Q: The target is a bacterial SnoaL-like domain-containing protein: MGSYAENDALGRRLHGALVAGDWSAIRAILAYDAQWTLPGDNRISGVVKGADAIVQRIQDIAAYGVRFDLTDILLSRTDMALAVHNTAERDGVMLDERLATICRVQGDKITSIETFLSDVDNMNAFFI

The starting design is a 92-residue minibinder: SWDKLEKLLAELMKDLEKNDDKEAKMAYDWGKHIYEKAKEIRDNPGASEEEREDLYRHLLAWLLIVRQILRDRGEPEDDLIEELREAIRELR

This is the structural model for those sequences.
């Protein structure tokens, strides 16, 4: 059972913890100095450094009422890519974004997260 | 091979172009940029490891997003997408 099975299990743990709001479970799979890059020019965009900062950003995003729908996982020995469809409605503004989150994995920890979106303008309009 | 990757990428972009909505157009334009970048790296033996890895990450991200778009439009290209994923893996 190579790194593919381990990375699949890790991706499922991350998404399950996200949906459950299990922030300590998310923290446990992040390297202490992990980074997360989000595109756009809004309240949650940019680079955050550190596992605690990543968890805080996830909490901030969840506070907007976002529903996270995992639609696919693609794997390599060192990377895990999650396809997610995010939806929400807040103050009459709809979030409807398809995204890919590329995680670099070292050992049993995520060391880097980079997110790409289909519609960055929608993200910028929603996260105000 | 590079030739196979470029053919598969171009083929998937043709399928995406059949869709005229905003999200599909944005994905198409992103695919054009990736296609041009792939050719630049193919033709530049001095391209850095960082440049190659950046291309592979963008390709993978683009592929996942395009898969979602096409599935939502009832136009799944699962076989073509899997071939492209394998071509990316072979280059890494």
């Amino acid at each position: 059972m190579g790194s593919y099975a381990e990375n699949d299990a890790l991706g499922r743990r991350l998404h399950g913890a996200l949906v459950a709001g299990d922030w300590s479970a998310i923290r446990a799979i992040l390297a202490y100095d992990a980074q997360w890059t989000l595109p756009g020019d809004n309240r949650i965009s940019g680079v955050v450094k550190g596992a605690d900062a990543i968890v805080q950003r996830i909490q901030d995003i969840a506070a907007y009422g976002v529903r996270f729908d995992l639609t696919d996982i693609l794997l390599s020995r060192t990377d895990m890519a999650l396809a997610v469809h995010n939806t929400a409605e807040r103050d009459g503004v709809m979030l409807d974004e398809r995204l890919a989150t590329i995680c670099r994995v070292q050992g049993d920890k995520i060391t880097s997260i980079e997110t790409f979106l289909s519609d960055v303008d929608n993200m910028n309009a929603f996260f105000i | 091979s590079w030739d196979k990757l470029e053919k598969l990428l171009a083929e998937l972009m043709k399928d995406l172009e059949k869709n005229d909505d905003k999200e599909a157009k944005m994905a198409y334009d992103w695919g054009k940029h990736i296609y041009e970048k792939a050719k630049e790296i193919r033709d530049n033996p001095g391209a850095s490891e960082e440049e190659r890895e950046d291309l592979y990450r963008h390709l993978l991200a683009w592929l996942l997003i395009v898969r979602q778009i096409l599935r939502d439009r009832g136009e799944p290209e699962d076989d073509l997408i899997e071939e492209l994923r394998e071509a990316i893996r072979e280059l890494r």

Where do they meet?

A: The binder's third helix lies across the target's strands, covering Leu74, Ala81, Ala83, Ala100, Ile102 and Phe116. Its second and fourth helices add flanking contacts, and charged target residues such as Arg98, Glu114 and Asp119 border the patch. All structures and outcomes here are computed, not measured.

Q: Does the binder mutation Glu23Ser damage the interface?

A: Yes, predicted binding suffers badly. Glu23, on the second helix, forms a salt bridge with target Arg98 and a hydrogen bond to target Ser118. Short, uncharged serine probably cannot replace these, though the candidate has no reliable bound structure to confirm it.

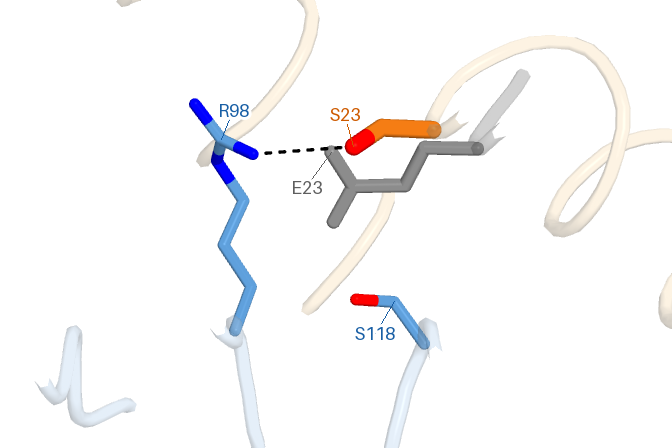
Glu23Ser near target Arg98 and Ser118, with the old side chain gray, the new one orange and target residues blue. In every panel, a dashed line is a polar contact in that particular model; the text follows the consensus of the predictions, so the two can differ.

Q: Where does Ile65Phe/Arg67Trp land relative to the working design?

A: Far below it in predicted binding, with no dependable placement. On the third helix, Ile65 nestles against target Leu99, Ala100 and Phe116, while Arg67 pairs with target Asp72. Added bulk or lost charge could be responsible, and the mutations cannot be judged separately.

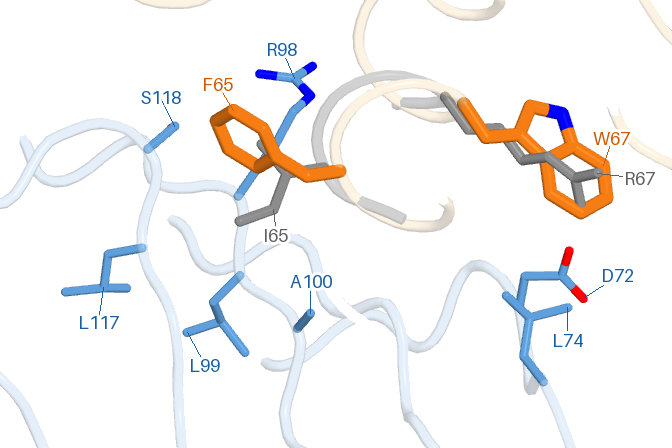
Ile65Phe/Arg67Trp with target Asp72, Leu99, Ala100 and Leu117.

Q: Would Leu64Phe leave binding unaffected?

A: No, binding is predicted to drop sharply. Leu64 rests on target Leu74, Ala81, Ala83 and Ala100. A rigid ring may not fit between helix and sheet, but the modelled complex is too uncertain to tell.

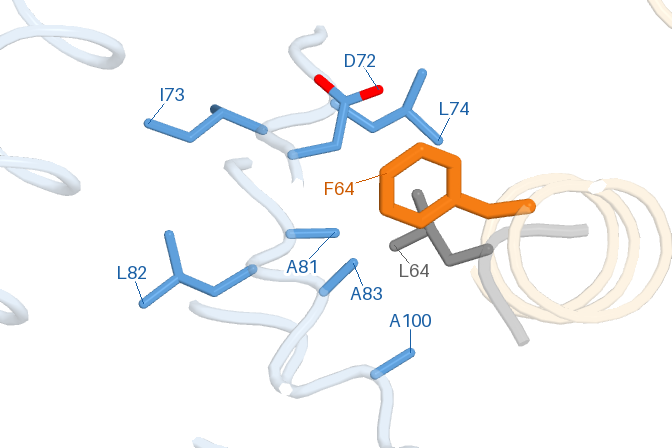
Leu64Phe with target Leu74, Ala81, Ala83 and Ala100.

Q: Is Gln68Glu expected to enhance or reduce affinity?

A: It is expected to reduce it. Gln68, on the third helix, hydrogen-bonds to the backbone of target Leu99. Glutamate yields no trustworthy complex, possibly because it brings a charge into a partly buried spot.

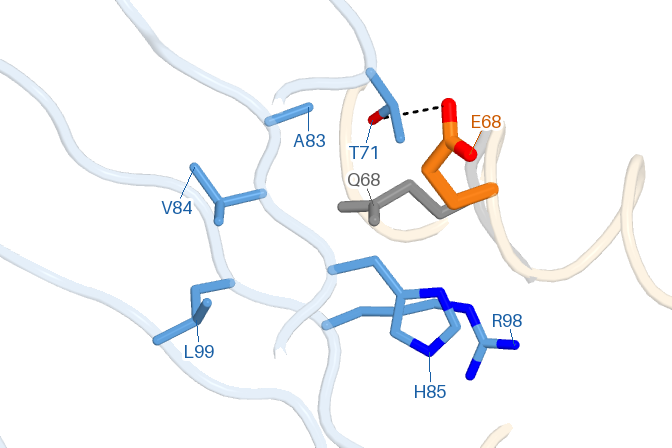
Gln68Glu with target Ala83, Arg98 and Leu99.

Q: True or false: Arg92Met would outperform the working design.

A: False, they are predicted to tie. The binder's terminal arginine pairs with target Asp79 but sits near the like charge of target Arg104. Methionine gives up both and leans on target Arg77, so gains and losses may cancel.

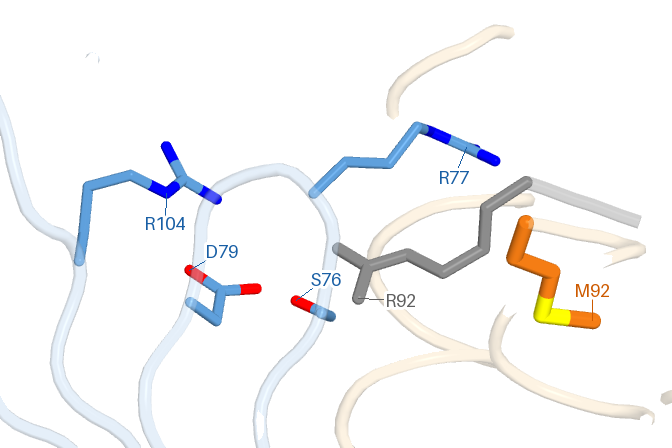
Arg92Met with target Arg77, Asp79 and Arg104.

Q: Will the target be bound less tightly after Arg85Gly?

A: No, about equally tightly in the prediction. Arg85, on the fourth helix, touches target Leu74, while glycine makes no lasting contact, suggesting that this arginine contributes little. The starting sequence remains the working design.

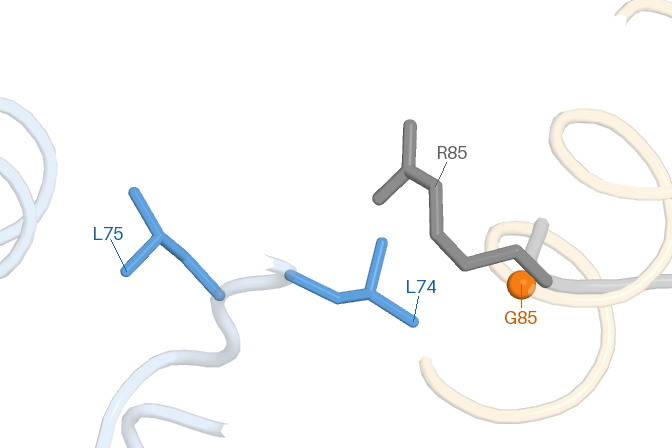
Arg85Gly with target Leu74 and Leu75.

Q: Does Gln68Met harm the interface?

A: No, it is predicted to benefit binding, and it joins the working design. Methionine gives up the hydrogen bond to target Leu99, keeps contact with target Ala83 and Arg98, and adds Val84. A flexible nonpolar chain seems to suit this strand surface.

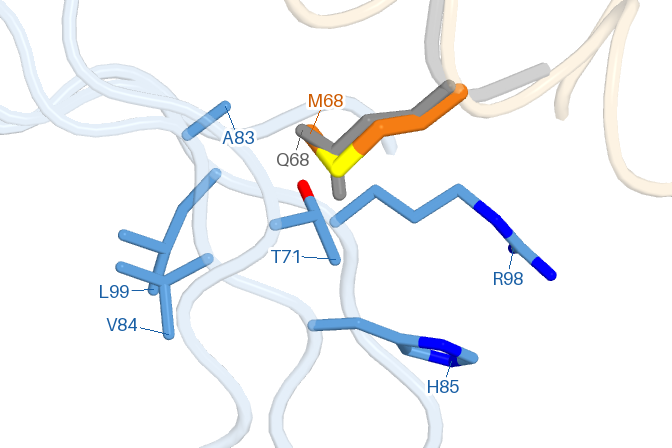
Gln68Met with target Ala83, Val84, Arg98 and Leu99.

Q: How does Arg57Leu compare with that working design?

A: Its predicted binding is weaker. At this third-helix position, leucine preserves contact with target Ile102 but loses the salt bridge to target Glu114, which is the likely cost.

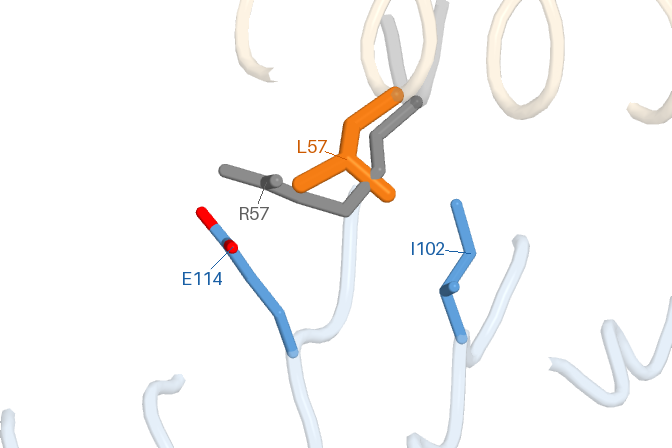
Arg57Leu with target Ile102 and Glu114.

Q: Is it true that Glu53Asp would make no difference?

A: No, predicted binding rises, and the mutation is kept. In the working design, Glu53, early in the third helix, sits near the negative target Asp79. The shorter aspartate avoids it and pairs with target Arg104, plausibly a better placement of the same charge.

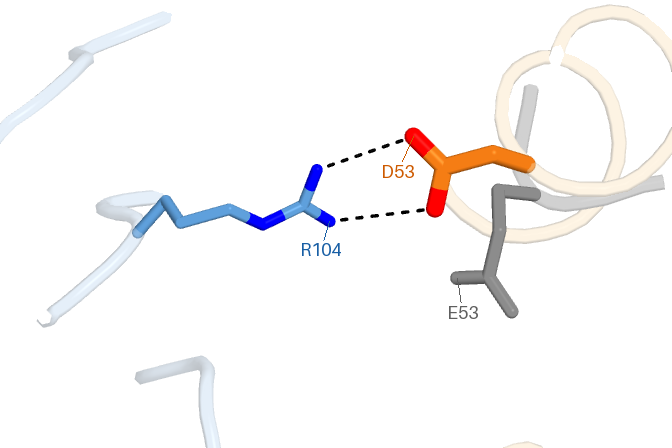
Glu53Asp with target Arg104.

Q: With Asp53 in the binder, should Arg57Leu raise or lower affinity?

A: It is expected to lower it greatly. Leucine touches target Asp79 and Ile102, but the bridge to target Glu114 is again missing. Removing a positive charge near target Arg104 apparently does not compensate.

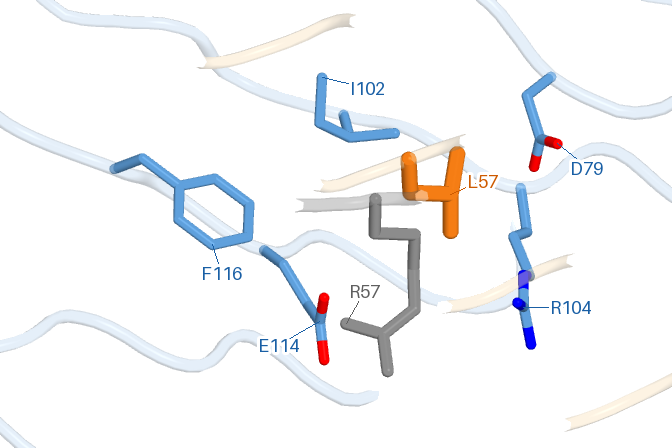
Arg57Leu with target Asp79, Ile102, Arg104 and Glu114.

Q: True or false: Leu64Ala/Arg92Gln would beat the working design.

A: True, it is predicted to bind better, and both mutations carry forward. Ala64 touches less of the sheet, retaining target Leu74, while Gln92 hydrogen-bonds to target Thr78 and the backbone of Arg77. Binder Leu60 and Ala61 also gain contacts. The helix may settle closer while the terminus grips the loop, but neither mutation can be credited alone.

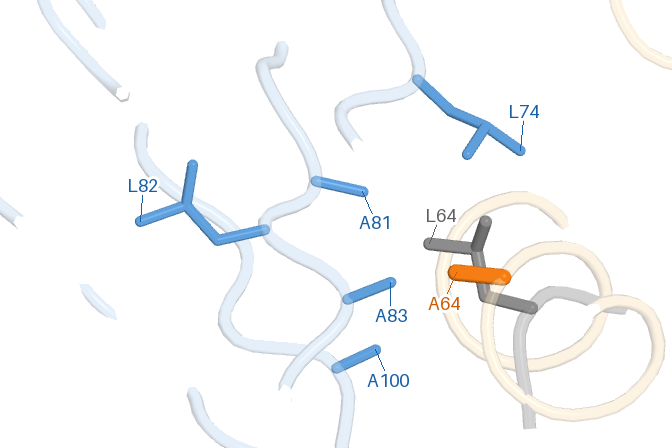
Leu64Ala with target Leu74, Ala81, Ala83 and Ala100.

Q: Does Lys22Arg loosen the hold on the target?

A: No, the computed hold is about the same, so lysine stays. Either residue reaches from the second helix to target Asp119 and Asp121, suggesting that charge matters more than shape here.

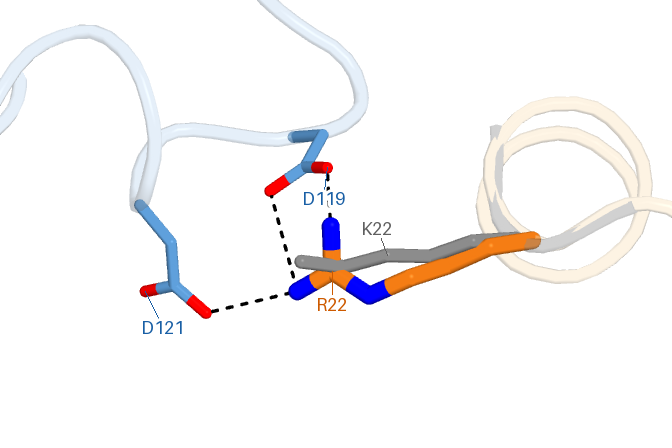
Lys22Arg with target Asp119 and Asp121.

Q: Is Arg85Val damaging to the interface?

A: No, predicted binding improves, and valine enters the working design. Arg85 at this stage hydrogen-bonds to the backbone of target Leu75. Valine instead sits against target Leu74, and binder Arg89 takes over the backbone bond. The gain may come from adding nonpolar contact while preserving that polar link.

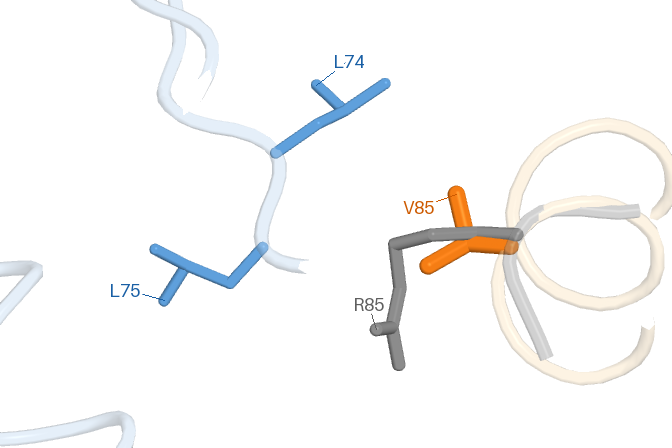
Arg85Val with target Leu74 and Leu75.

Q: Where does the Leu60Glu candidate stand?

A: Below the working design in predicted binding. Leu60, on the third helix, spans target Leu74, Ser76, Asp79, Ala81 and Ile102. Glutamate gains a hydrogen bond to target Ser76, but abandoning the nonpolar contacts and approaching the negative Asp79 probably costs more.

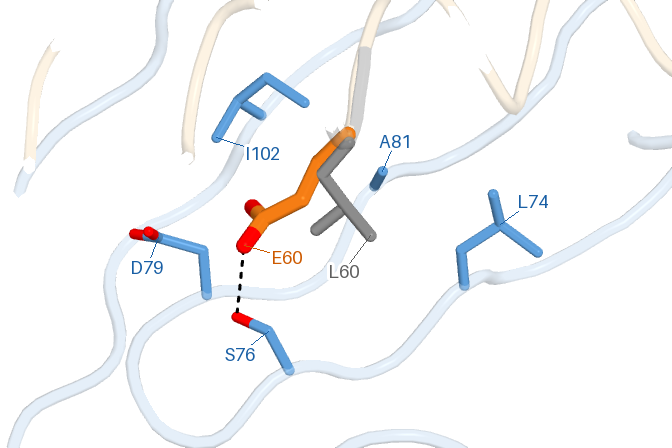
Leu60Glu with target Leu74, Ser76, Asp79 and Ile102.

Q: Would binding be unchanged by Arg89Glu?

A: No, it is predicted to fall. From the fourth helix, both residues hydrogen-bond to target Tyr4 and Arg77. Glutamate, however, loses the bond to target Leu75's backbone and the packing against Arg77, and binder Val85 leaves target Leu74. Arginine's reach and hydrogen-bond donors seem better suited here.

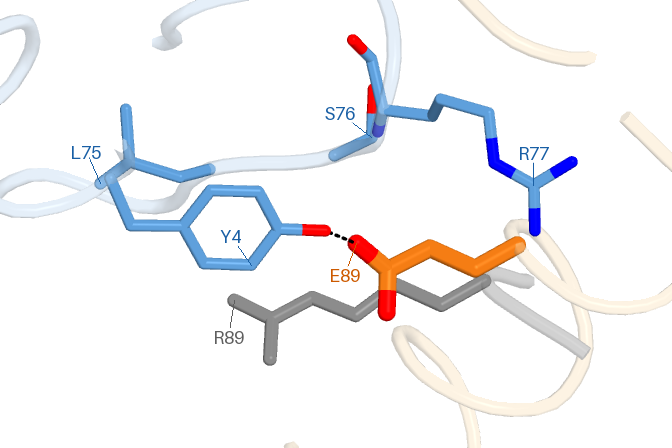
Arg89Glu with target Tyr4, Leu75, Ser76 and Arg77.

Q: Is Ala27Gly/Leu60Tyr likely to enhance or reduce affinity?

A: A reduction is expected. Ala27, on the second helix, only grazes target Ser118, and glycine loses that. Tyr60 meets target Leu75 and Ser76 but leaves Leu74, Ala81 and Ile102. Poor ring fit or a helix loosened by glycine could each contribute.

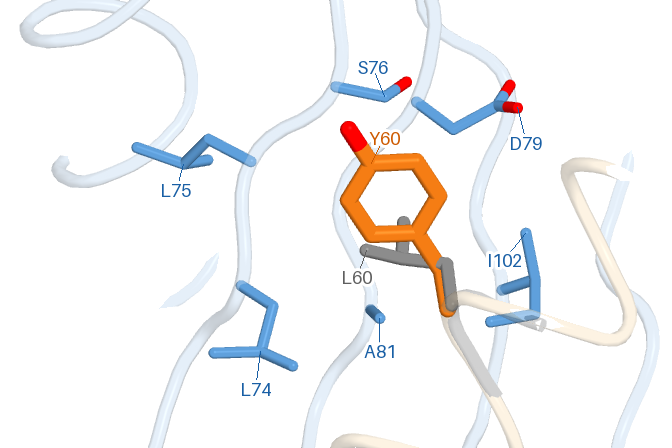
Leu60Tyr with target Leu74, Leu75, Ser76 and Ile102.

Q: True or false: Arg57Tyr/Ile81Val would bind better than the working design.

A: False, the prediction is a tie, and neither is kept. Tyr57 replaces the salt bridge to target Glu114 with a hydrogen bond and lies against target Ile102, Arg104 and Phe116. Binder residue 81 just brushes target Leu74 either way. Keeping a polar link to Glu114 may be what leucine lacks, though the paired mutation leaves this uncertain.

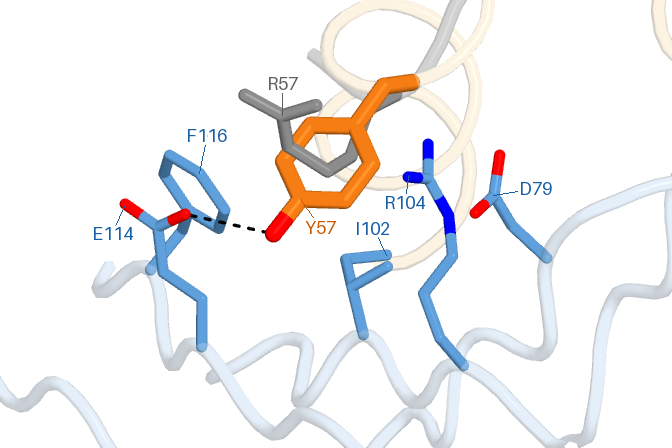
Arg57Tyr with target Ile102, Arg104, Glu114 and Phe116.

Q: Will His58Asn make binding less tight?

A: No, modelled binding stays about level, and histidine remains. His58, on the third helix, rests against target Phe116, which asparagine hardly reaches, so this particular contact appears dispensable.

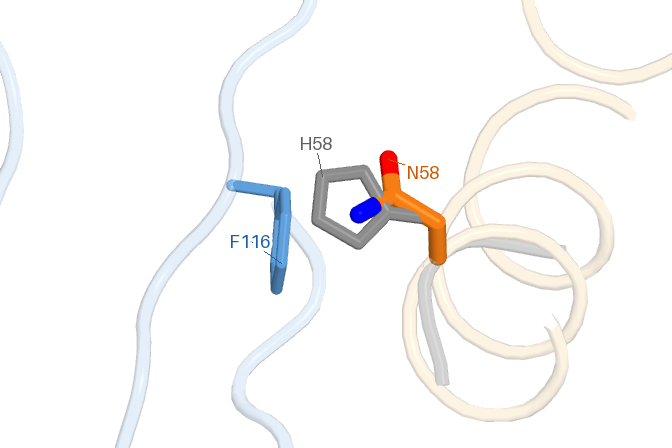
His58Asn with target Phe116.

Q: Does the reversion Met68Gln hurt the interface?

A: No, binding is predicted to hold, and methionine stays. Glutamine loses contact with target Thr71 and Val84 but restores the backbone bond to target Leu99. The contacts do not explain why methionine's earlier advantage disappears in this background.

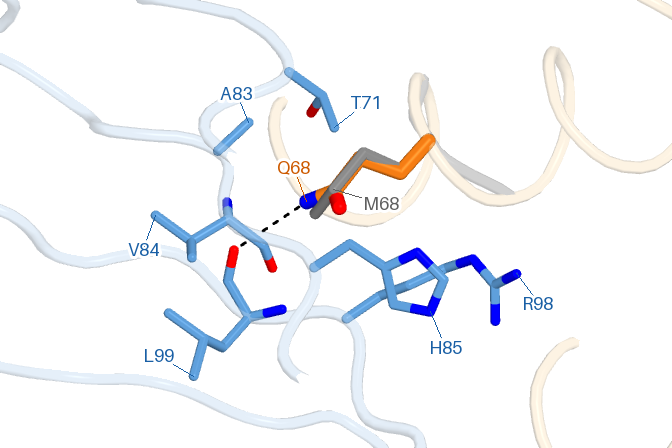
Met68Gln with target Thr71, Ala83, Val84 and Leu99.

Q: Which design is best overall?

A: The one carrying Glu53Asp/Leu64Ala/Gln68Met/Arg85Val/Arg92Gln, which is predicted to bind far better than the start and has a confidently modelled interface. Its sequence is: SWDKLEKLLAELMKDLEKNDDKEAKMAYDWGKHIYEKAKEIRDNPGASEEERDDLYRHLLAWLAIVRMILRDRGEPEDDLIEELVEAIRELQ

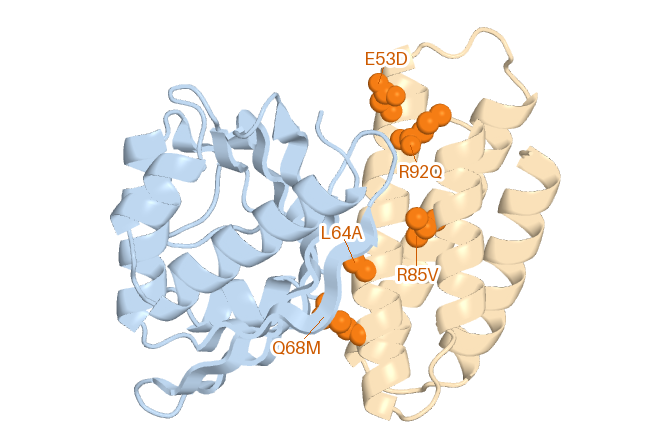
The whole final complex, with the target pale blue, the binder pale orange and side chains that differ from the start as orange spheres.

Q: What does this target want from a binder?

A: The predictions favor a helix with modestly sized nonpolar side chains against the sheet: binder Leu60, Ala61, Ala64 and Ile65, with Val85 alongside on target Leu74. Binder position 68 takes methionine or, in the final background, glutamine.

Around that core, they favor matched polar partners: binder Glu23 for target Arg98, a positive residue at 22 for target Asp119 and Asp121, and a residue at 57 able to bond with target Glu114. Binder Arg89 and Gln92 supply hydrogen bonds along the target's Leu75 to Thr78 stretch. Aspartate is favored at binder position 53, although its salt bridge does not persist in the final model.

In the binder, the predictions argue against serine at 23, leucine at 57, phenylalanine at 64 and glutamate at 60, 68 or 89. Aromatic residues at 60, 65 and 67 are also suspect, but that evidence comes only from paired mutations.